# Designing a minibinder against an SRPBCC family protein

The target is an SRPBCC family protein from Roseimicrobium.

Target sequence: MPTFRSECILNASAEALFEFHNNPANLMKVMPPTSRLVELRADESAVEGGVIELRMRELGIVPMRWKCRWKRVEPPHLLVDEMVEGPFQSFVHHHRFESMDKMRTRMVDEIYYTMRGGWLGHLFSITFFRIYLTMMFAWRKRRMRQLFNEG

Starting binder: QDADGYRTATVVYPANYNGIDYTVTKITVTSPSGRRVVYFPLRDVNAGPDEEAADEAALSGEESMLRLFLLFFLA

A model of the two together, with the target as the first chain:
């Protein structure tokens, strides 16, 4: 079972949604305003073993570095990335694009994560971080609906 | 263009994300095998000295992630 799951229905094919996620420049279009991207490094399109590196400021002042790797690239229905460097003990993100018909697709995001810090890290995981993910993915879904459902 | 068969292309363009104006420098590096890697440094057009220092720190990339979690969630 994933630690976190989010889904929405978009008026686009699975292929279109896969290609949207396959282009690293599109990350900037769905990032929440509390995360300021300073630099992005990635393969021009997703390849298994390819690295994605983000250098950013959270809340305008906290520098952070995320380094992820594409674990699975299975067009048009699945992308899986895993964190290589970052604030978690483990963080794996599944992007699923489940066709409902030729014009609509269910976009499902499933995250499997564990925190560093033992018992205190576990408490943080089930309380504050889950709320943070909920808010972050609400923004992402709103942006995706604007991009695909309102045009 | 490059001594070791690597090729580099640079495009600079304006962009606006979440209401913030950026100058984006897209650098595409093509390896001899044809693999393409892109770098997107983003510079906030209206950044002041404190913001530029924070961006420089973020580019250095050596911050402790535990310290960041403690600051973020203990405040």
């Amino acid at each position: 079972m994933p630690t976190f799951r989010s889904e929405c229905i978009l008026n686009a094919s699975a292929e279109a949604l896969f290609e949207f996620h396959n282009n690293p420049a599109n990350l900037m279009k769905v990032m929440p305003p509390t995360s300021r991207l300073v630099e992005l490094r990635a393969d021009e399109s997703a390849v298994e073993g390819g690295v994605i590196e983000l250098r950013m400021r959270e809340l305008g002042i906290v520098p952070m570095r995320w380094k992820c790797r594409w674990k699975r690239v299975e067009p048009p229905h699945l992308l899986v990335d895993e964190m290589v460097e970052g604030p978690f003990q483990s963080f794996v993100h599944h992007h699923r694009f489940e066709s409902m018909d030729k014009m609509r697709t269910r976009m499902v995001d499933e995250i499997y994560y564990t925190m560093r810090g033992g018992w205190l890290g576990h408490l943080f995981s089930i309380t504050f971080f889950r709320i943070y993910l909920t808010m972050m993915f609400a923004w992402r879904k709103r942006r995706m609906r604007q991009l695909f459902n309102e045009g | 263009q490059d001594a070791d068969g690597y090729r580099t292309a640079t495009v600079v363009y304006p962009a606006n994300y979440n209401g913030i104006d950026y100058t984006v420098t897209k650098i595409t590096v093509t390896s001899p095998s044809g693999r393409r890697v892109v770098y997107f440094p983003l510079r906030d057009v209206n950044a002041g000295p404190d913001e530029e220092a924070a961006d420089e720190a973020a580019l250095s990339g050596e911050e402790s992630m535990l310290r960041l979690f403690l600051l973020f969630f203990l405040a």

Every structure and binding outcome described here is a computational prediction, not a measurement.

## The binder's first helix

Q: The starting binder is the template, the design against which a swap is judged. Its D55 rests against target V38 and forms a salt bridge with target R57. What does D to W at position 55 do?

A: The swap is predicted to destabilize the complex, and no reliable pose emerges. Losing the charge, adding a bulky ring, or both could be responsible. The template stays.

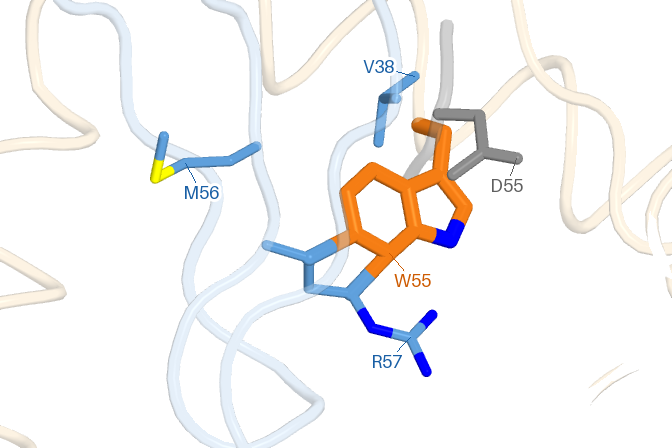
D to W at position 55 beside target V38, M56 and R57, with the old side chain gray, the new one orange and target residues blue. Here and below, any dashes link polar atoms that lie close in one sampled model; a bond that most other predictions lack is treated as absent in the text.

Q: Binder A57 only grazes target P63. What follows from A to Q at position 57?

A: Computed binding is about the same, so the swap is not kept. The pose shifts, and the longer, polar glutamine finds no lasting partner.

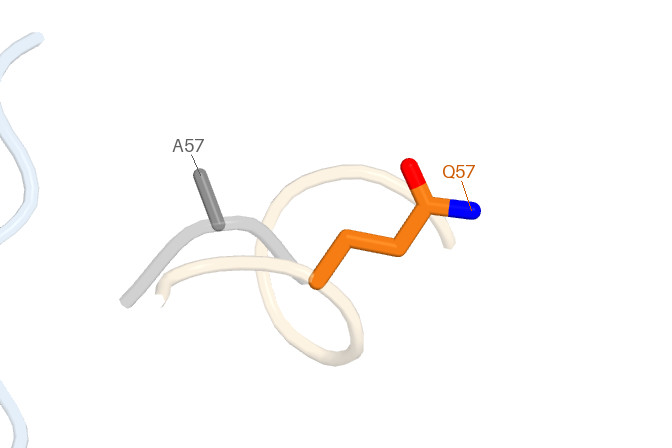
A to Q at position 57, with no target residue near enough to draw.

Q: Binder A54 lies against target R57. How does A to I at position 54 fare?

A: It is predicted to bind more tightly and becomes the template. I54 keeps the contact with target R57 and also reaches I61 and P63, while binder D44 gains a salt bridge to target R57. The branched hydrocarbon probably covers a nonpolar patch that alanine is too short to reach.

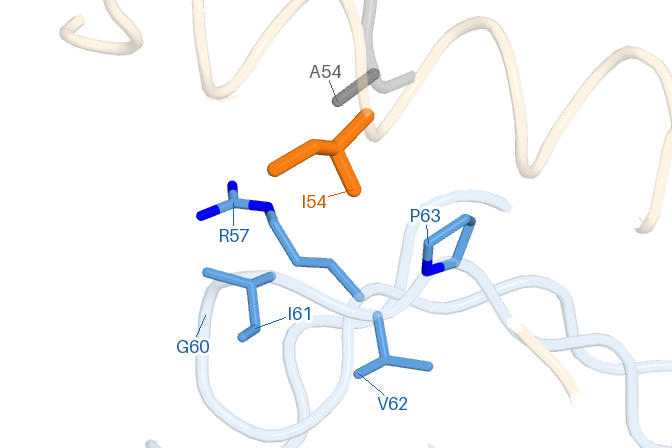
A to I at position 54, with target R57, G60, I61, V62 and P63.

Q: Binder D55 still touches target V38 and pairs with target R57. What about D to Y at position 55?

A: This is expected to reduce affinity and is dropped. Y55 still touches target V38 but loses the salt bridge. The pose shifts: binder D44, E51 and I54 also lose target R57, while binder F73 gains target F128. Both aromatic swaps suggest that this spot suits a small acid better than a large ring.

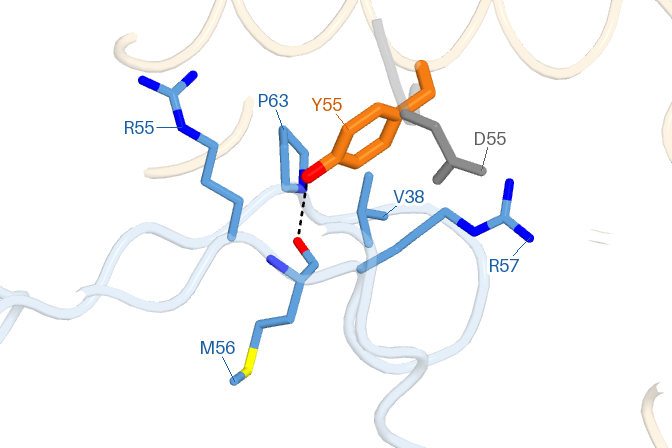
D to Y at position 55, with target V38, R55, M56, R57 and P63.

## The paired strands

Q: Binder Y39, in the third strand, lies along target R41 and hydrogen-bonds to it. What comes of Y to T at position 39?

A: Computed binding goes up, and T39 enters the template. It packs against target E39 and R41, although the hydrogen bond goes, as does the salt bridge from binder D44 to target R57. A compact side chain may fit between these long target residues more easily than a ring.

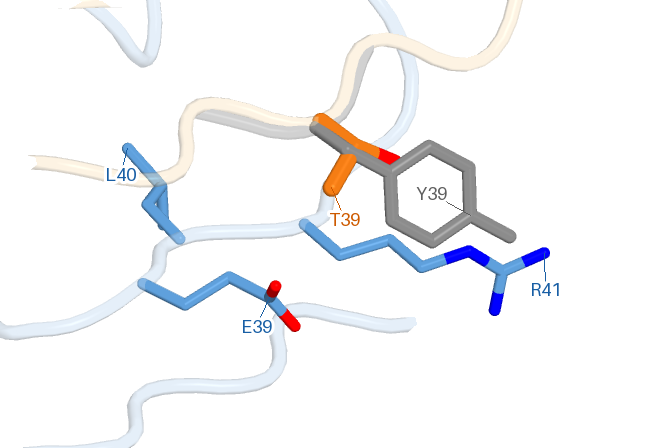
Y to T at position 39, with target E39, L40 and R41.

Q: On the same strand, binder P41 makes only faint contact with target V38 and E39. What is the effect of P to R at position 41?

A: The swap is predicted to stabilize the complex and is carried forward. Binder R41 lies against target E39 and forms a salt bridge with it. Elsewhere, binder R67 gains target V62, and binder L59 replaces A58 against target P63. The charge pair may help, but so may removing proline, which lacks a backbone NH and suits strands poorly.

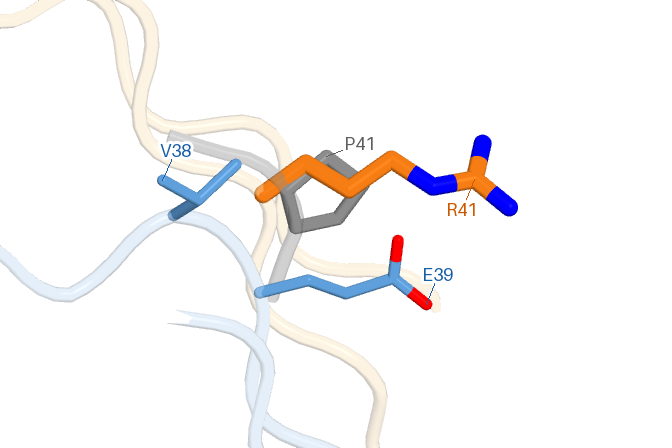
P to R at position 41, with target V38 and E39.

## The strand and both helices

Q: Binder R41 pairs with target E39. In the second helix, binder L68 touches target L59 and V62, and binder L71 touches target L59 and I61. What happens with R to E at position 41, L to F at position 68 and L to K at position 71 together?

A: Predicted affinity hardly moves, and the template stays. Binder E41 sits near the like-charged target E39, F68 only brushes target V62, and K71 has no stable contact. The pose shifts, bringing binder A58 onto target P63 and binder L59 onto target V38 and E39, which may compensate. The swaps cannot be judged separately, but the salt bridge at position 41 appears dispensable in this combination.

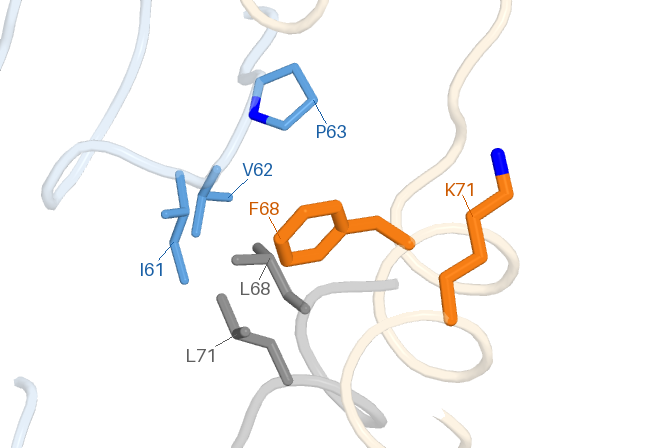
L to F at position 68 and L to K at position 71, with target I61, V62 and P63 and the old binder laid onto the new pose.

Q: Binder A58, in the first helix, has no stable target contact in the template. What does A to T at position 58 bring?

A: Computed binding stays level, and alanine remains. T58 just grazes target R65, probably too lightly to matter.

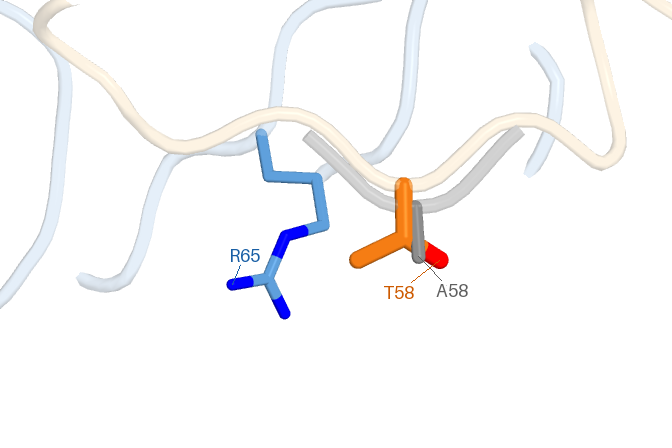
A to T at position 58, with target R65.

Q: Binder T39 sits against target E39 and R41. How does T to S at position 39 compare?

A: It is predicted to bind about as tightly, so threonine stays. S39 touches only target R41, and binder R41 stops packing against target E39. The earlier gain at position 39 thus seems to owe more to small size than to threonine's methyl group.

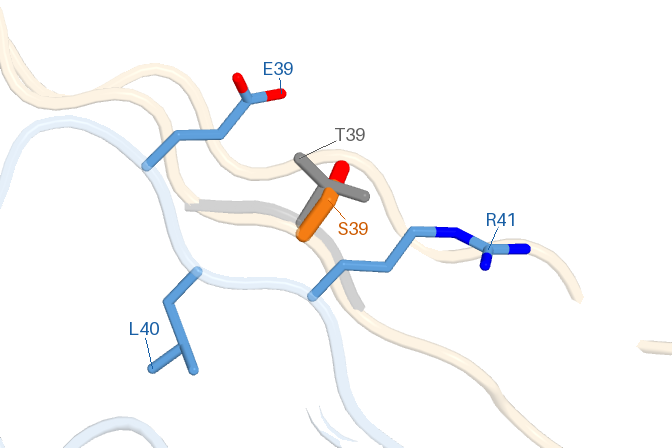
T to S at position 39, with target E39, L40 and R41.

Q: Binder R67, in the second helix, leans on target V62. What results from R to L at position 67?

A: No real change in affinity is expected, and the swap is left out. L67 also touches target V62, suggesting that this contact needs only a stretch of hydrocarbon, which both residues supply.

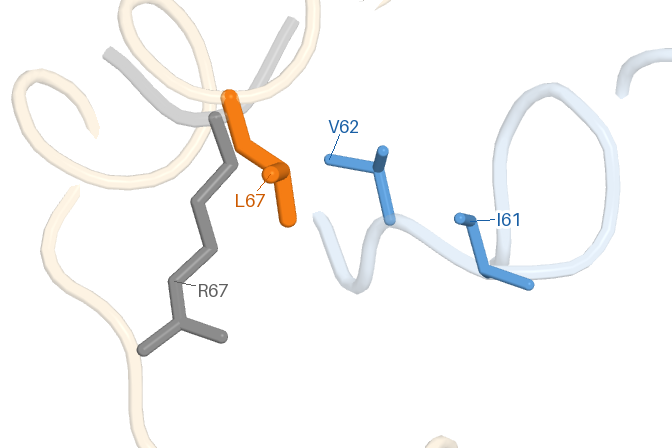
R to L at position 67, with target I61 and V62.

Q: Binder F69 packs against target F124. What about F to W at position 69?

A: The complex is predicted to be about as stable, and F69 stays. The larger ring meets the same target residue and finds no other, so its extra surface seems to go unused.

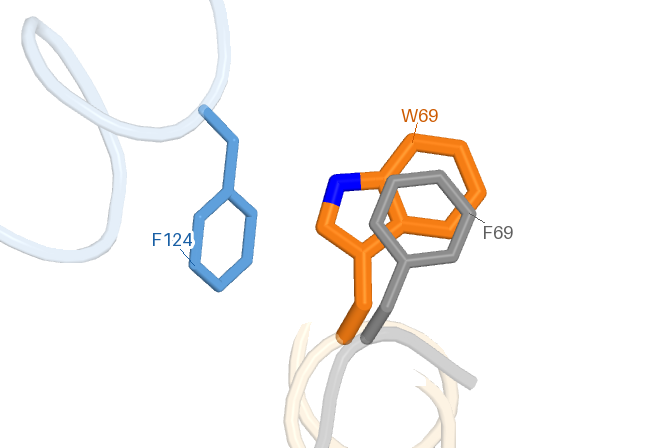
F to W at position 69, with target F124.

## The strand's edge and nearby loop

Q: Binder R36 meets target E44 through a backbone hydrogen bond, packing and a salt bridge. What does R to K at position 36 do?

A: Computed binding holds steady, and the template is unchanged. K36 loses the salt bridge but keeps the backbone bond and packing, which may be the more important parts of this contact.

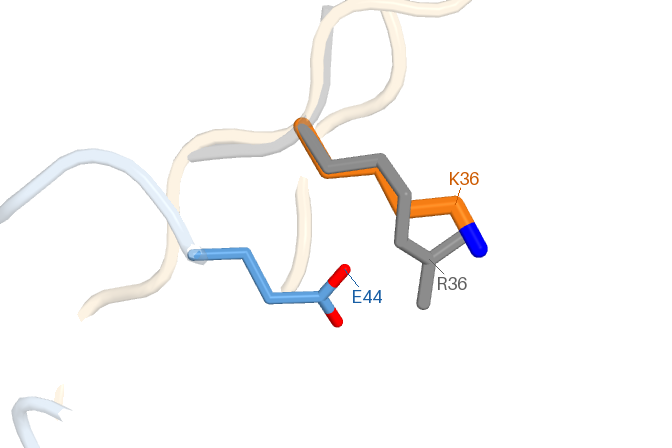
R to K at position 36, with target E44.

Q: Binder N18, in a loop, touches target P33 and hydrogen-bonds to target R143 and the backbone of target M31. How does N to D at position 18 fare?

A: Predicted affinity is much the same, so N18 remains. D18 forms a salt bridge with target R143 and touches W139, but gives up M31 and P33. Aspartate lacks asparagine's hydrogen-bond donor, and the trade appears roughly even.

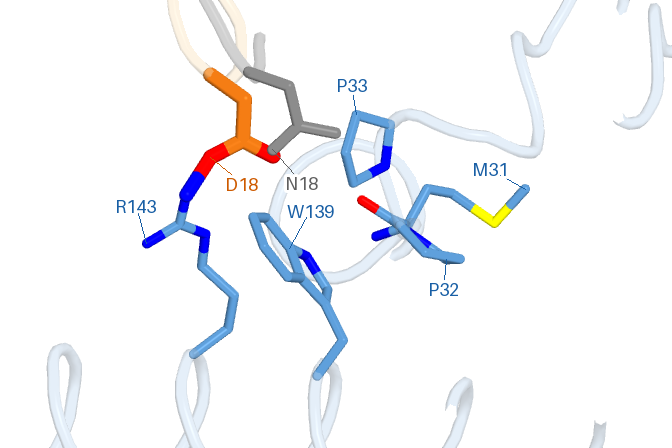
N to D at position 18, with target M31, P32, P33, W139 and R143.

## Along the binder's helices

Q: Binder D50, in the first helix, has no lasting target contact. What follows from D to A at position 50?

A: The swap is expected to leave affinity about where it is and is not kept. A50 has no steady partner either, so this position seems to contribute little to the interface.

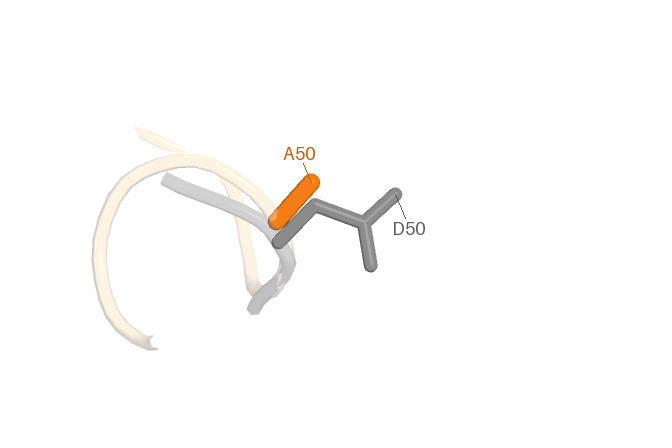
D to A at position 50, with no target residue close enough to show.

Q: Binder F72, in the second helix, rests on target F128. What is the effect of F to L at position 72?

A: Computed binding barely changes, and the template stays. The pose shifts and L72 meets target L59 and Y132 instead, apparently exchanging one hydrophobic contact for a comparable set.

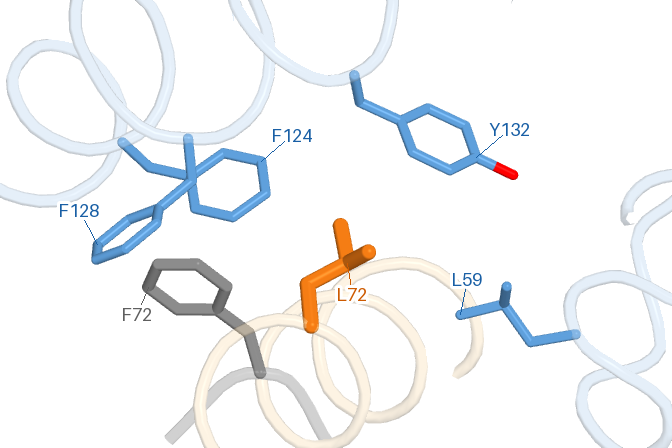
F to L at position 72, with target L59, F124, F128 and Y132.

Q: Binder L59, in the first helix, packs against target P63. What comes of L to G at position 59?

A: The design is predicted to bind about equally well and is not adopted. G59 only skims target P63 and R65, which suggests that the leucine side chain adds little here.

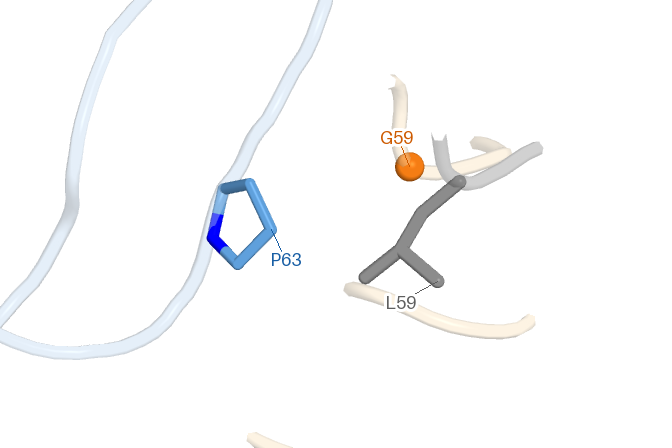
L to G at position 59, with target P63.

Q: With binder L59 still against target P63, what does L to S at position 59 do?

A: Predicted stability is essentially unchanged, and leucine stays. S59 makes a hydrogen bond involving the backbone with target R65, while the binder's second helix gains some contacts and loses others around target residues 59 to 63. Position 59 appears tolerant of small side chains.

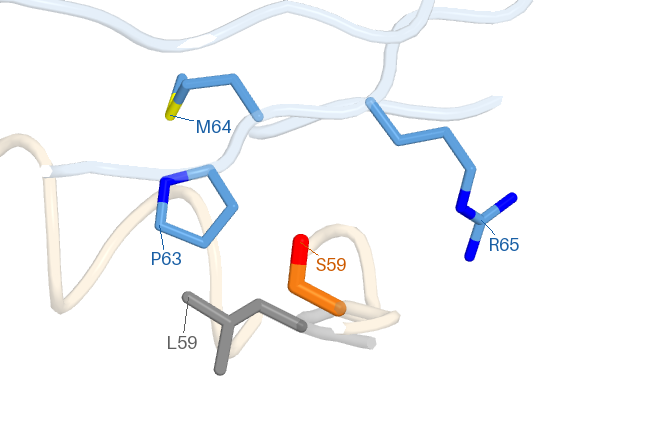
L to S at position 59, with target P63, M64 and R65.

Q: Binder G48, in a loop, has no stable target contact, binder A57 now packs against target P63, and binder F72 rests on target F128. What happens with G to T at position 48, A to M at position 57 and F to L at position 72 together?

A: The combination is expected to enhance affinity and becomes the template. M57 keeps target P63, while T48 and L72 have no steady partners. In the shifted pose, binder E51 forms a salt bridge with target R57, and binder A58 gains target P63 and a backbone hydrogen bond with target R55. Binder D55 loses its own bond to target R55, binder L59 leaves target P63, and binder R67 leaves target V62. The first helix may be better seated, but no single swap can take the credit; the one at position 72 is neutral by itself.

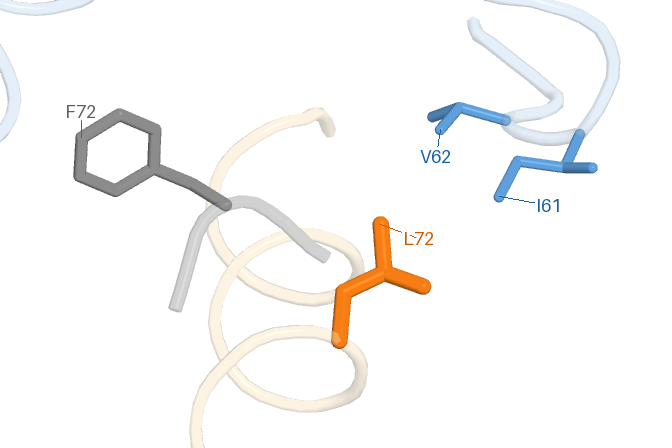
F to L at position 72, with target I61 and V62 and the old binder laid onto the new pose.

## What the target wants

That design is the best overall, with a confidently modelled interface, and is predicted to bind far more tightly than the start. It carries T39, R41, T48, I54, M57 and L72.

Final binder: QDADGYRTATVVYPANYNGIDYTVTKITVTSPSGRRVVTFRLRDVNATPDEEAIDEMALSGEESMLRLFLLLFLA

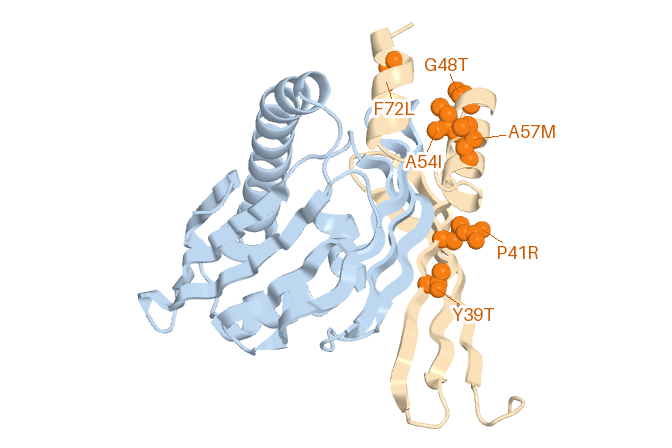
The final complex, with the target pale blue, the binder pale orange and side chains that differ from the start as orange spheres.

The predictions favor a binder strand whose positions 36, 38, 40 and 42 pair by backbone hydrogen bonds with target E44, A42, L40 and V38. Binder F40 and L42, untested here, supply hydrophobic packing around target M28. Along this strand, position 39 does better with a small side chain such as threonine or serine than with tyrosine. Position 41 does better with arginine than proline, though its salt bridge to target E39 may be optional.

In the first helix, the predictions favor isoleucine at position 54 against target R57, I61 and P63, and aspartate at position 55 paired with target R57. Binder E51 also pairs with that arginine in the best design, and M57 and A58 cover target P63. The swaps tried singly at binder positions 18, 36, 50, 58, 59, 67 and 69 make little computed difference. The clearest thing to avoid is a bulky aromatic in place of the acid at position 55.